# A helical minibinder on a YkgJ family protein

The surface covered by the binder was a largely nonpolar patch, formed by strands and neighboring helices and bordered by loops bearing acidic side chains. It belonged to a YkgJ family cysteine cluster protein from Candidatus Methanosuratincola. The binder, 74 residues long, laid its third helix across this patch, with its first helix alongside.

Target sequence: MAELKFLTHSTKFKCMRCTRCCSLDVMLSSMEIRRLGASADRGWRTTKKSFRGGRLVCSLLDGDACTIYKERPMLCRVFPFIAIPESEFLETGFQVDPEAIRVSAPDNETYVIIYDTECPGIGEGDPPDPKELLDLTIRHLREMSETEPAGK

Starting binder: NLKELLKEFVATFKELSEKVKKEGNKPTKEQKKLVKENKKLKKKIEKEKRYMSYFGFQIFEATARQFDSLARSQ

All structures and binding outcomes described here came from computation, and none from measurement. In each round, a script made one or more replacements in the parent, meaning the best design so far, and the variant was compared with that parent.

## The middle of helix 3

The first round made the replacement A62G, at a binder alanine that only grazed target L4 and I114. The variant was predicted to bind far worse, and it could not be placed reliably on the target. Glycine probably destabilized the helix, besides removing the small nonpolar contact of the methyl group.

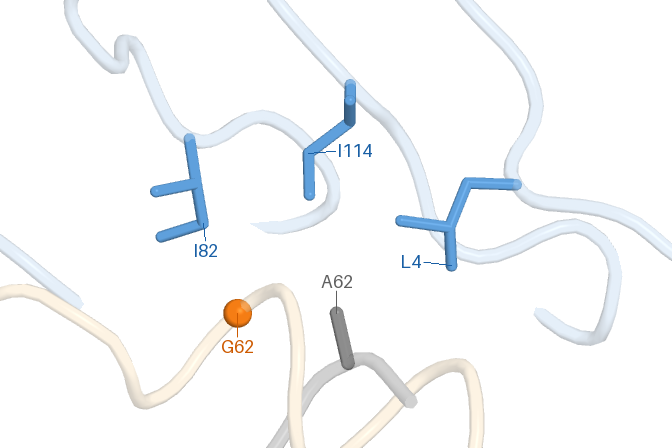
A62G laid onto the parent's pose near target L4, I82 and I114, with the old side chain gray, the new one orange and target residues blue. Here and below, any dashes link polar atoms that lie close in one sampled model; only those that persist from model to model count as bonds in the text.

R65L replaced an arginine that lay against target L24 and formed a salt bridge with target D116. This was expected to reduce affinity sharply, and no dependable binding arrangement emerged. Leucine is nonpolar like the arginine's stem but cannot pair with a carboxylate, so the missing charge was a likely cause.

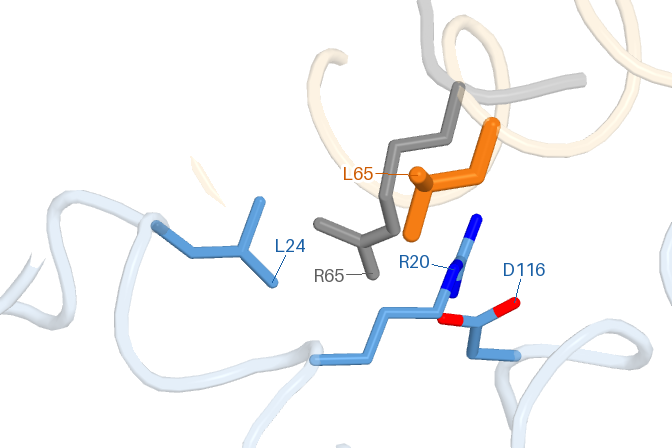
R65L beside target R20, L24 and D116.

F57Y added a hydroxyl to a ring resting on target M27. Predicted binding was about the same, and the parent was retained. The tyrosine still met M27, suggesting that the ring supplied the contact and the hydroxyl added little.

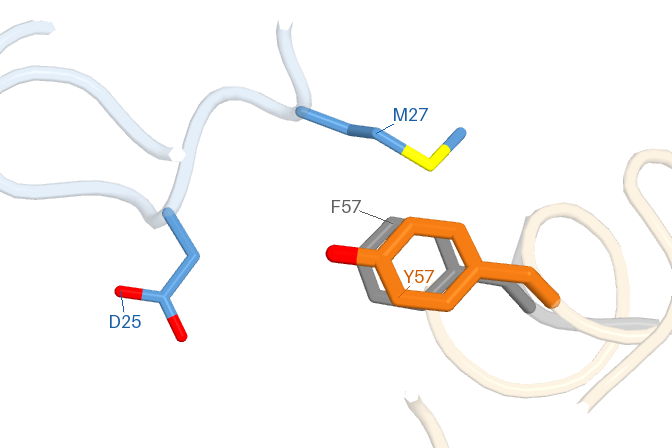
F57Y with target D25 and M27.

Binder Q58 touched target I82, and Q58F put an aromatic ring in its place. The result was expected to be a much weaker binder. Its position on the target was uncertain, but a broad, rigid ring may have been too bulky for the space.

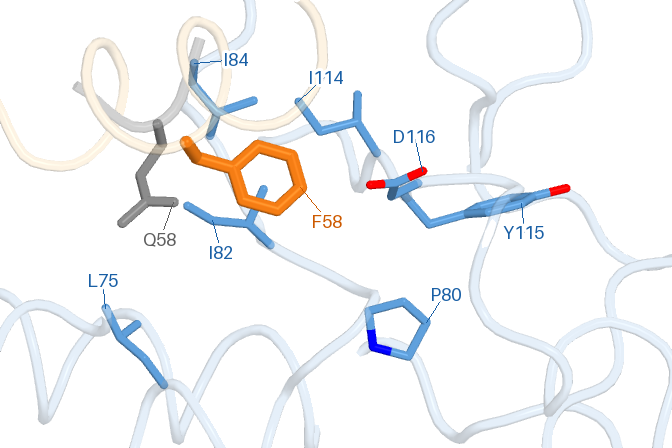
Q58F among target residues including L75, I82, I84 and I114.

Q58L exchanged the same glutamine, next to target I82, for leucine. This variant was predicted to bind better and became the parent. Leucine kept the I82 contact and reached target L75, while binder Y54 left L75, met target M144 and formed a hydrogen bond with target H140. The site apparently suited a nonpolar side chain of about glutamine's size, which would avoid burying an amide without demanding room for a ring.

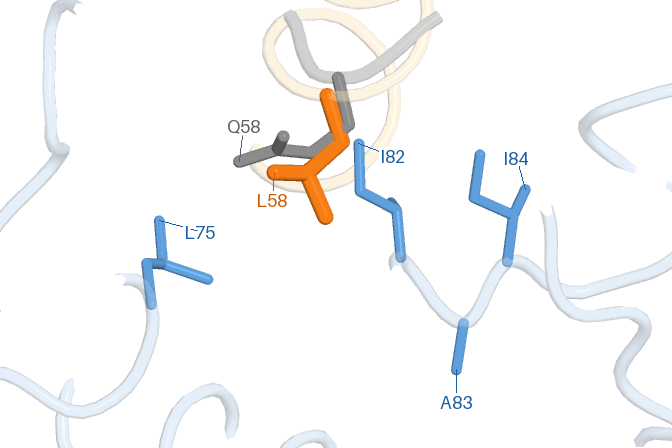
Q58L with target L75, I82, A83 and I84.

## The aromatic start of helix 3

Y54Q replaced the tyrosine that now lay among target M27, H140, L141 and M144, hydrogen bonded to H140. A large loss of affinity was predicted, and the model gave no trustworthy complex. Glutamine can form hydrogen bonds, but it probably could not stand in for the ring's broad contact surface.

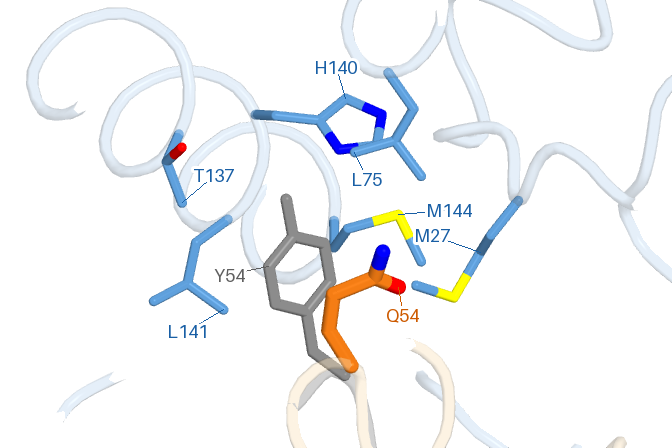
Y54Q laid onto the parent's pose, near target M27, H140, L141 and M144.

F57W enlarged a ring that, in this parent, touched target D25 and M27. Affinity was expected to be essentially unchanged, and the replacement was set aside. Tryptophan met the same residues, so its extra surface seemed to find little to do.

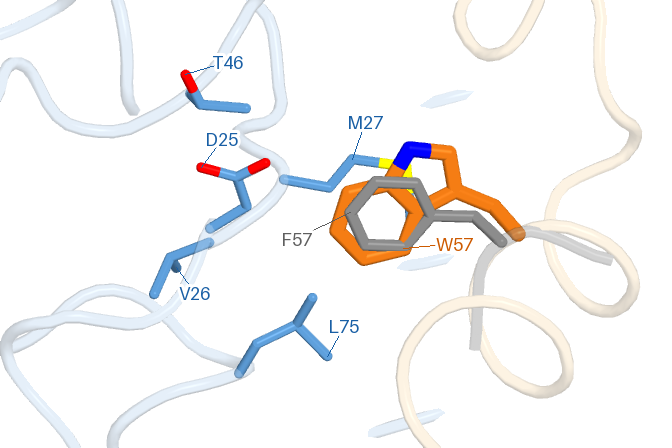
F57W near target D25, V26 and M27.

## Helix 1 and the far end of helix 3

On helix 1, K14I replaced a lysine that leaned on target F94 and donated a hydrogen bond to the backbone of target G93. The variant was predicted to bind about as well as the parent, which stayed. Isoleucine preserved the F94 contact without the hydrogen bond, suggesting that this bond was dispensable.

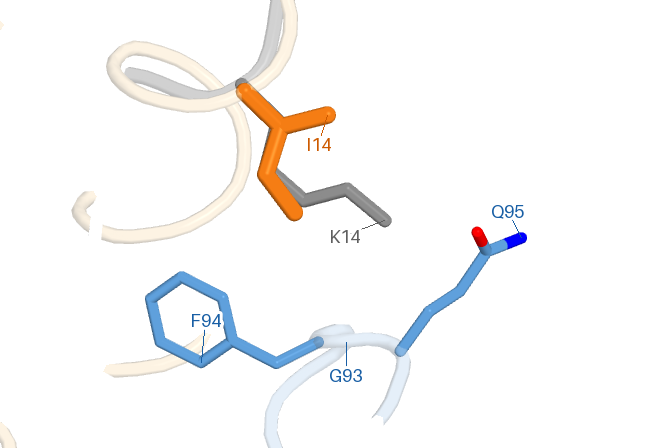
K14I beside target G93, F94 and Q95.

Q66Y altered a glutamine that ran along target A2, E3 and L4 and formed a hydrogen bond with the E3 backbone. The variant was expected to be a weaker binder. Tyrosine retained E3 and L4, lost A2 and bonded instead to the backbone of target Y115, while binder I59 lost touch with target F94. The slimmer, more flexible glutamine may have fitted better against the target's N-terminus.

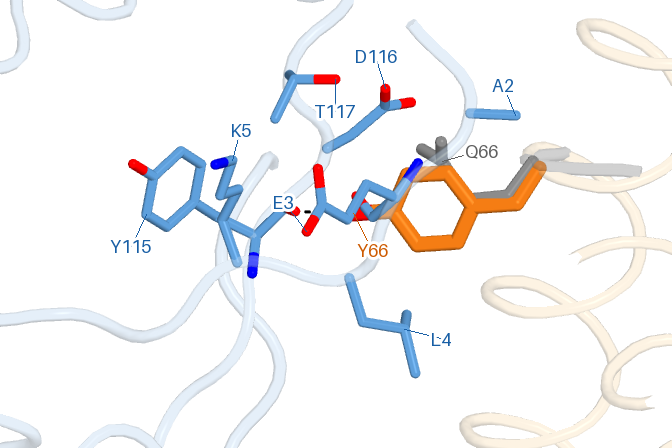
Q66Y with target residues including A2, E3, L4 and Y115.

L6I/R65A/R72L changed a leucine touching target T92, the arginine engaging target L24 and D116, and another arginine paired with target E118. Together these were predicted to bind far worse, with no reliable placement. Removing both salt-bridging side chains was a plausible cause, consistent with R65L, although the individual effects could not be separated.

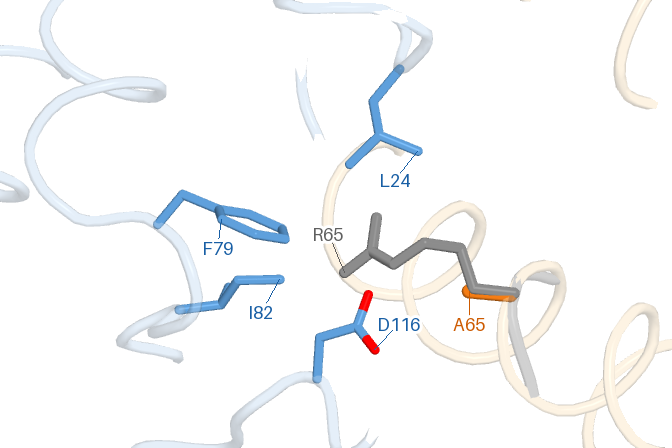
R65A laid onto the parent's pose, near target L24, F79, I82 and D116.

## The face over the target's strands and F94 loop

A62L lengthened the alanine that made only glancing contact with target L4, I82 and I114. It was expected to enhance affinity and was carried forward. Leucine nestled against target I82, I114, Y115 and D116, and on helix 1 the binder's F13 and K14 gained contacts with target L4 and E3, respectively. Alanine had probably left a hollow that leucine could fill while still supporting the helix, whereas glycine had done neither.

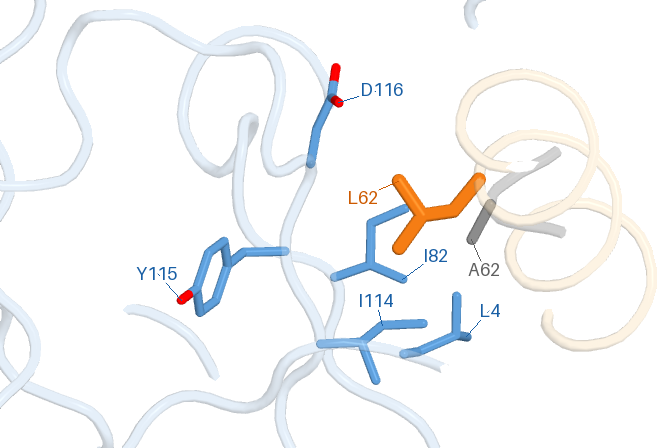
A62L among target L4, I82, I114, Y115 and D116.

P27A/E37K/L58Q combined replacements at two binder positions lacking steady target contact with the removal of the leucine that now touched target L75, I82 and I84. The variant was expected to be a much weaker binder. The restored glutamine reached only I82, and A27 and K37 made no lasting contact. Reversing the earlier gain at position 58 likely contributed, but the other replacements could have disturbed the binder's fold.

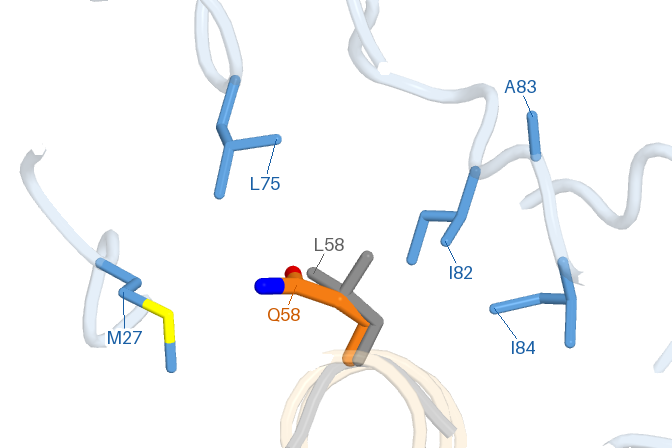
L58Q with target residues including L75, I82 and I84.

T63V swapped a hydroxyl for a methyl group on a threonine that touched target F94. Binding was predicted to be worse. Valine held no steady target contact, and binder L6 and K7 both lost target T92. A small shift of the helices may have been responsible, though the contacts did not reveal why so similar a side chain would cause one.

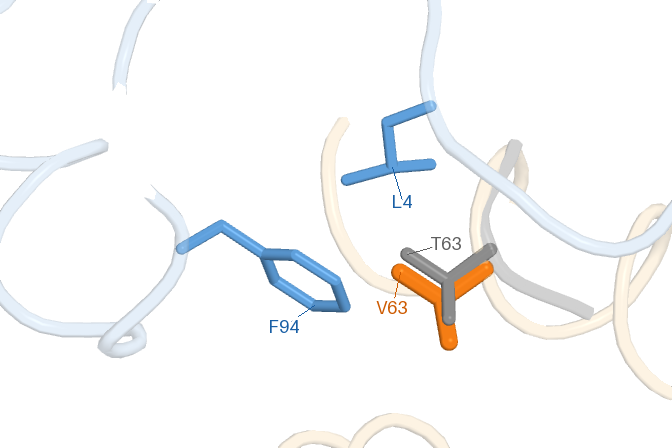
T63V near target L4 and F94.

## Around the rim and into the core

K14I/F57W/S69A changed three peripheral residues. The lysine touched target E3, G93 and F94, with a hydrogen bond to the G93 backbone, the phenylalanine met target D25 and M27, and the serine was hydrogen bonded to target E118. The combination was expected to be a stronger binder and became the parent.

The new side chains kept those neighbors but gave up both hydrogen bonds, so the contacts did not explain the gain. Alanine may have steadied helix 3. However, S69A was never tried alone, and K14I and F57W had been neutral only in an earlier parent, so none could be credited individually.

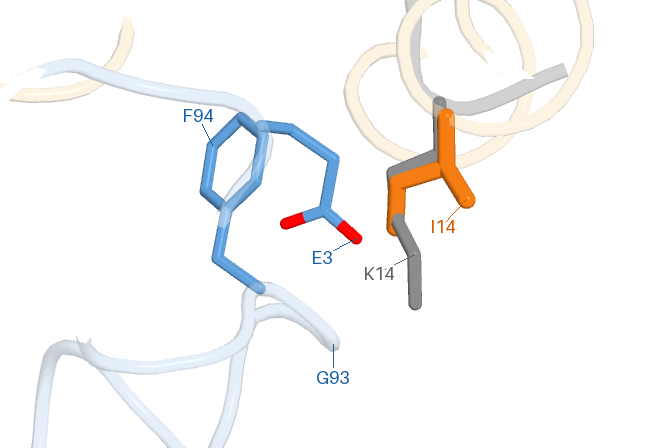
K14I with target E3, G93 and F94.

S53K lengthened a serine, in the binder loop before helix 3, that just brushed target E88. It was expected to reduce affinity greatly. Despite the nearby acid, lysine found no steady partner, and on helix 1, F13 lost target L4 while I14 lost target E3 and G93. Serine may have capped the start of helix 3 and helped to position the helices, a role for which lysine is poorly suited.

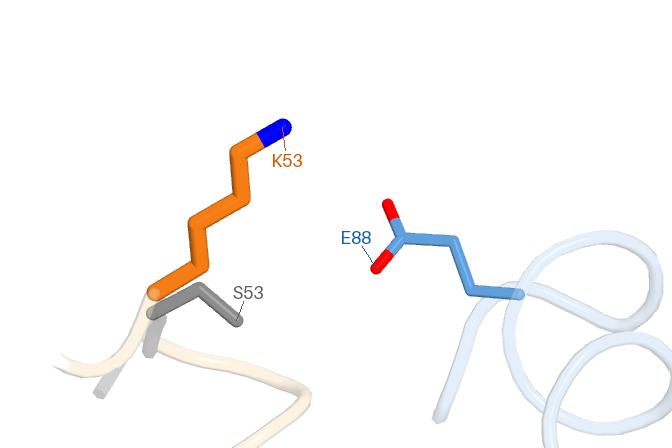
S53K beside target E88.

W57Y reduced the ring lying against target D25 and M27. No appreciable change in affinity was predicted, and tryptophan stayed. Tyrosine kept M27 but not D25, supporting the inference that any of the three aromatic residues tried here could supply the useful contact.

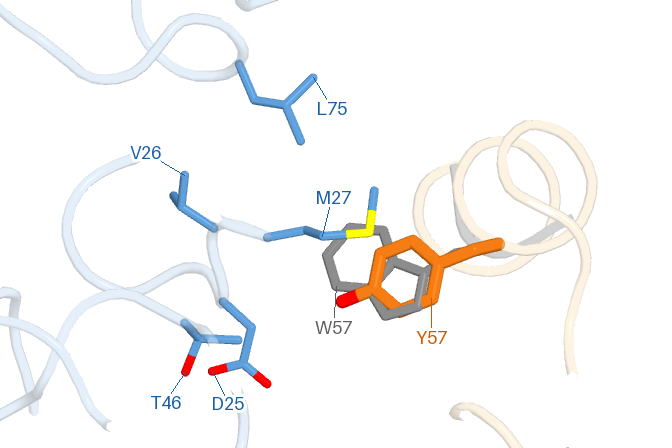
W57Y near target D25, V26 and M27.

K7N/F55L/L62F replaced a lysine touching target T92, a phenylalanine set among target I84, P85, E88, Y111 and L141, and the leucine against target I82, I114, Y115 and D116. The variant was predicted to bind far worse. N7 only skimmed target E91 and T92, L55 lost I84 and Y111, and F62 kept the leucine's neighbors. Binder L58 and I59 also lost target I84. Loosened packing around that residue was a likely cause, though no single replacement could be blamed.

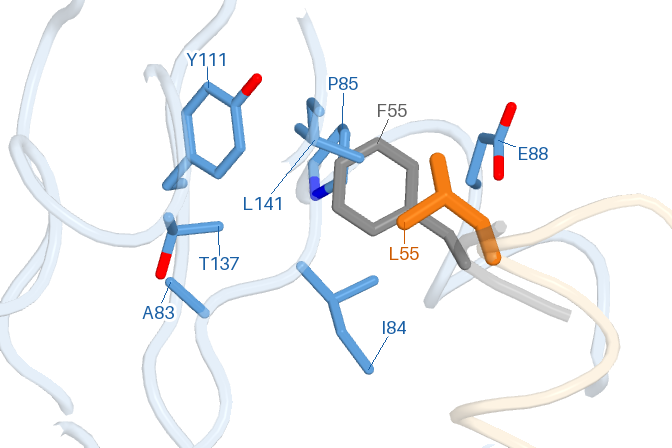
F55L among target residues including I84, P85, Y111 and L141.

## What the surface asks of a binder

The best design carried K14I/F57W/Q58L/A62L/S69A. It was predicted to bind far better than the starting design, and its interface was modelled with confidence.

Final binder: NLKELLKEFVATFIELSEKVKKEGNKPTKEQKKLVKENKKLKKKIEKEKRYMSYFGWLIFELTARQFDALARSQ

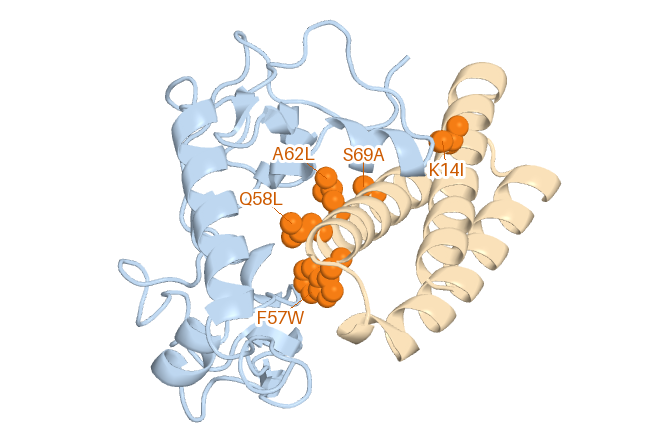
The final complex, with the target pale blue, the binder pale orange and the side chains that differ from the start shown as orange spheres.

The predictions favored a continuous nonpolar face on helix 3. Its clearest gains came from leucine at binder positions 58 and 62, on either side of target I82. Tyrosine was preferred to glutamine at 54, beside target H140 and M144. F55 and I59 completed the cover over target I84, although neither was tested alone, and V10, F13 and I14 on helix 1 gathered around target F94.

At the edges, the predictions favored arginine at binder position 65, paired with target D116, while the evidence for R72 opposite target E118 was less direct. They also favored keeping S53, T63 and Q66. Position 57 accepted phenylalanine, tyrosine or tryptophan, position 14 accepted lysine or isoleucine, and alanine served at 69 within the successful combination.

The choices to avoid, by the same predictions, were glycine at 62, phenylalanine at 58, tyrosine at 66, valine at 63, lysine at 53, and loss of the ring at 54 or the charge at 65. Added hydrophobicity was favored where the side chain appeared to fit the available space and left the central salt bridge intact.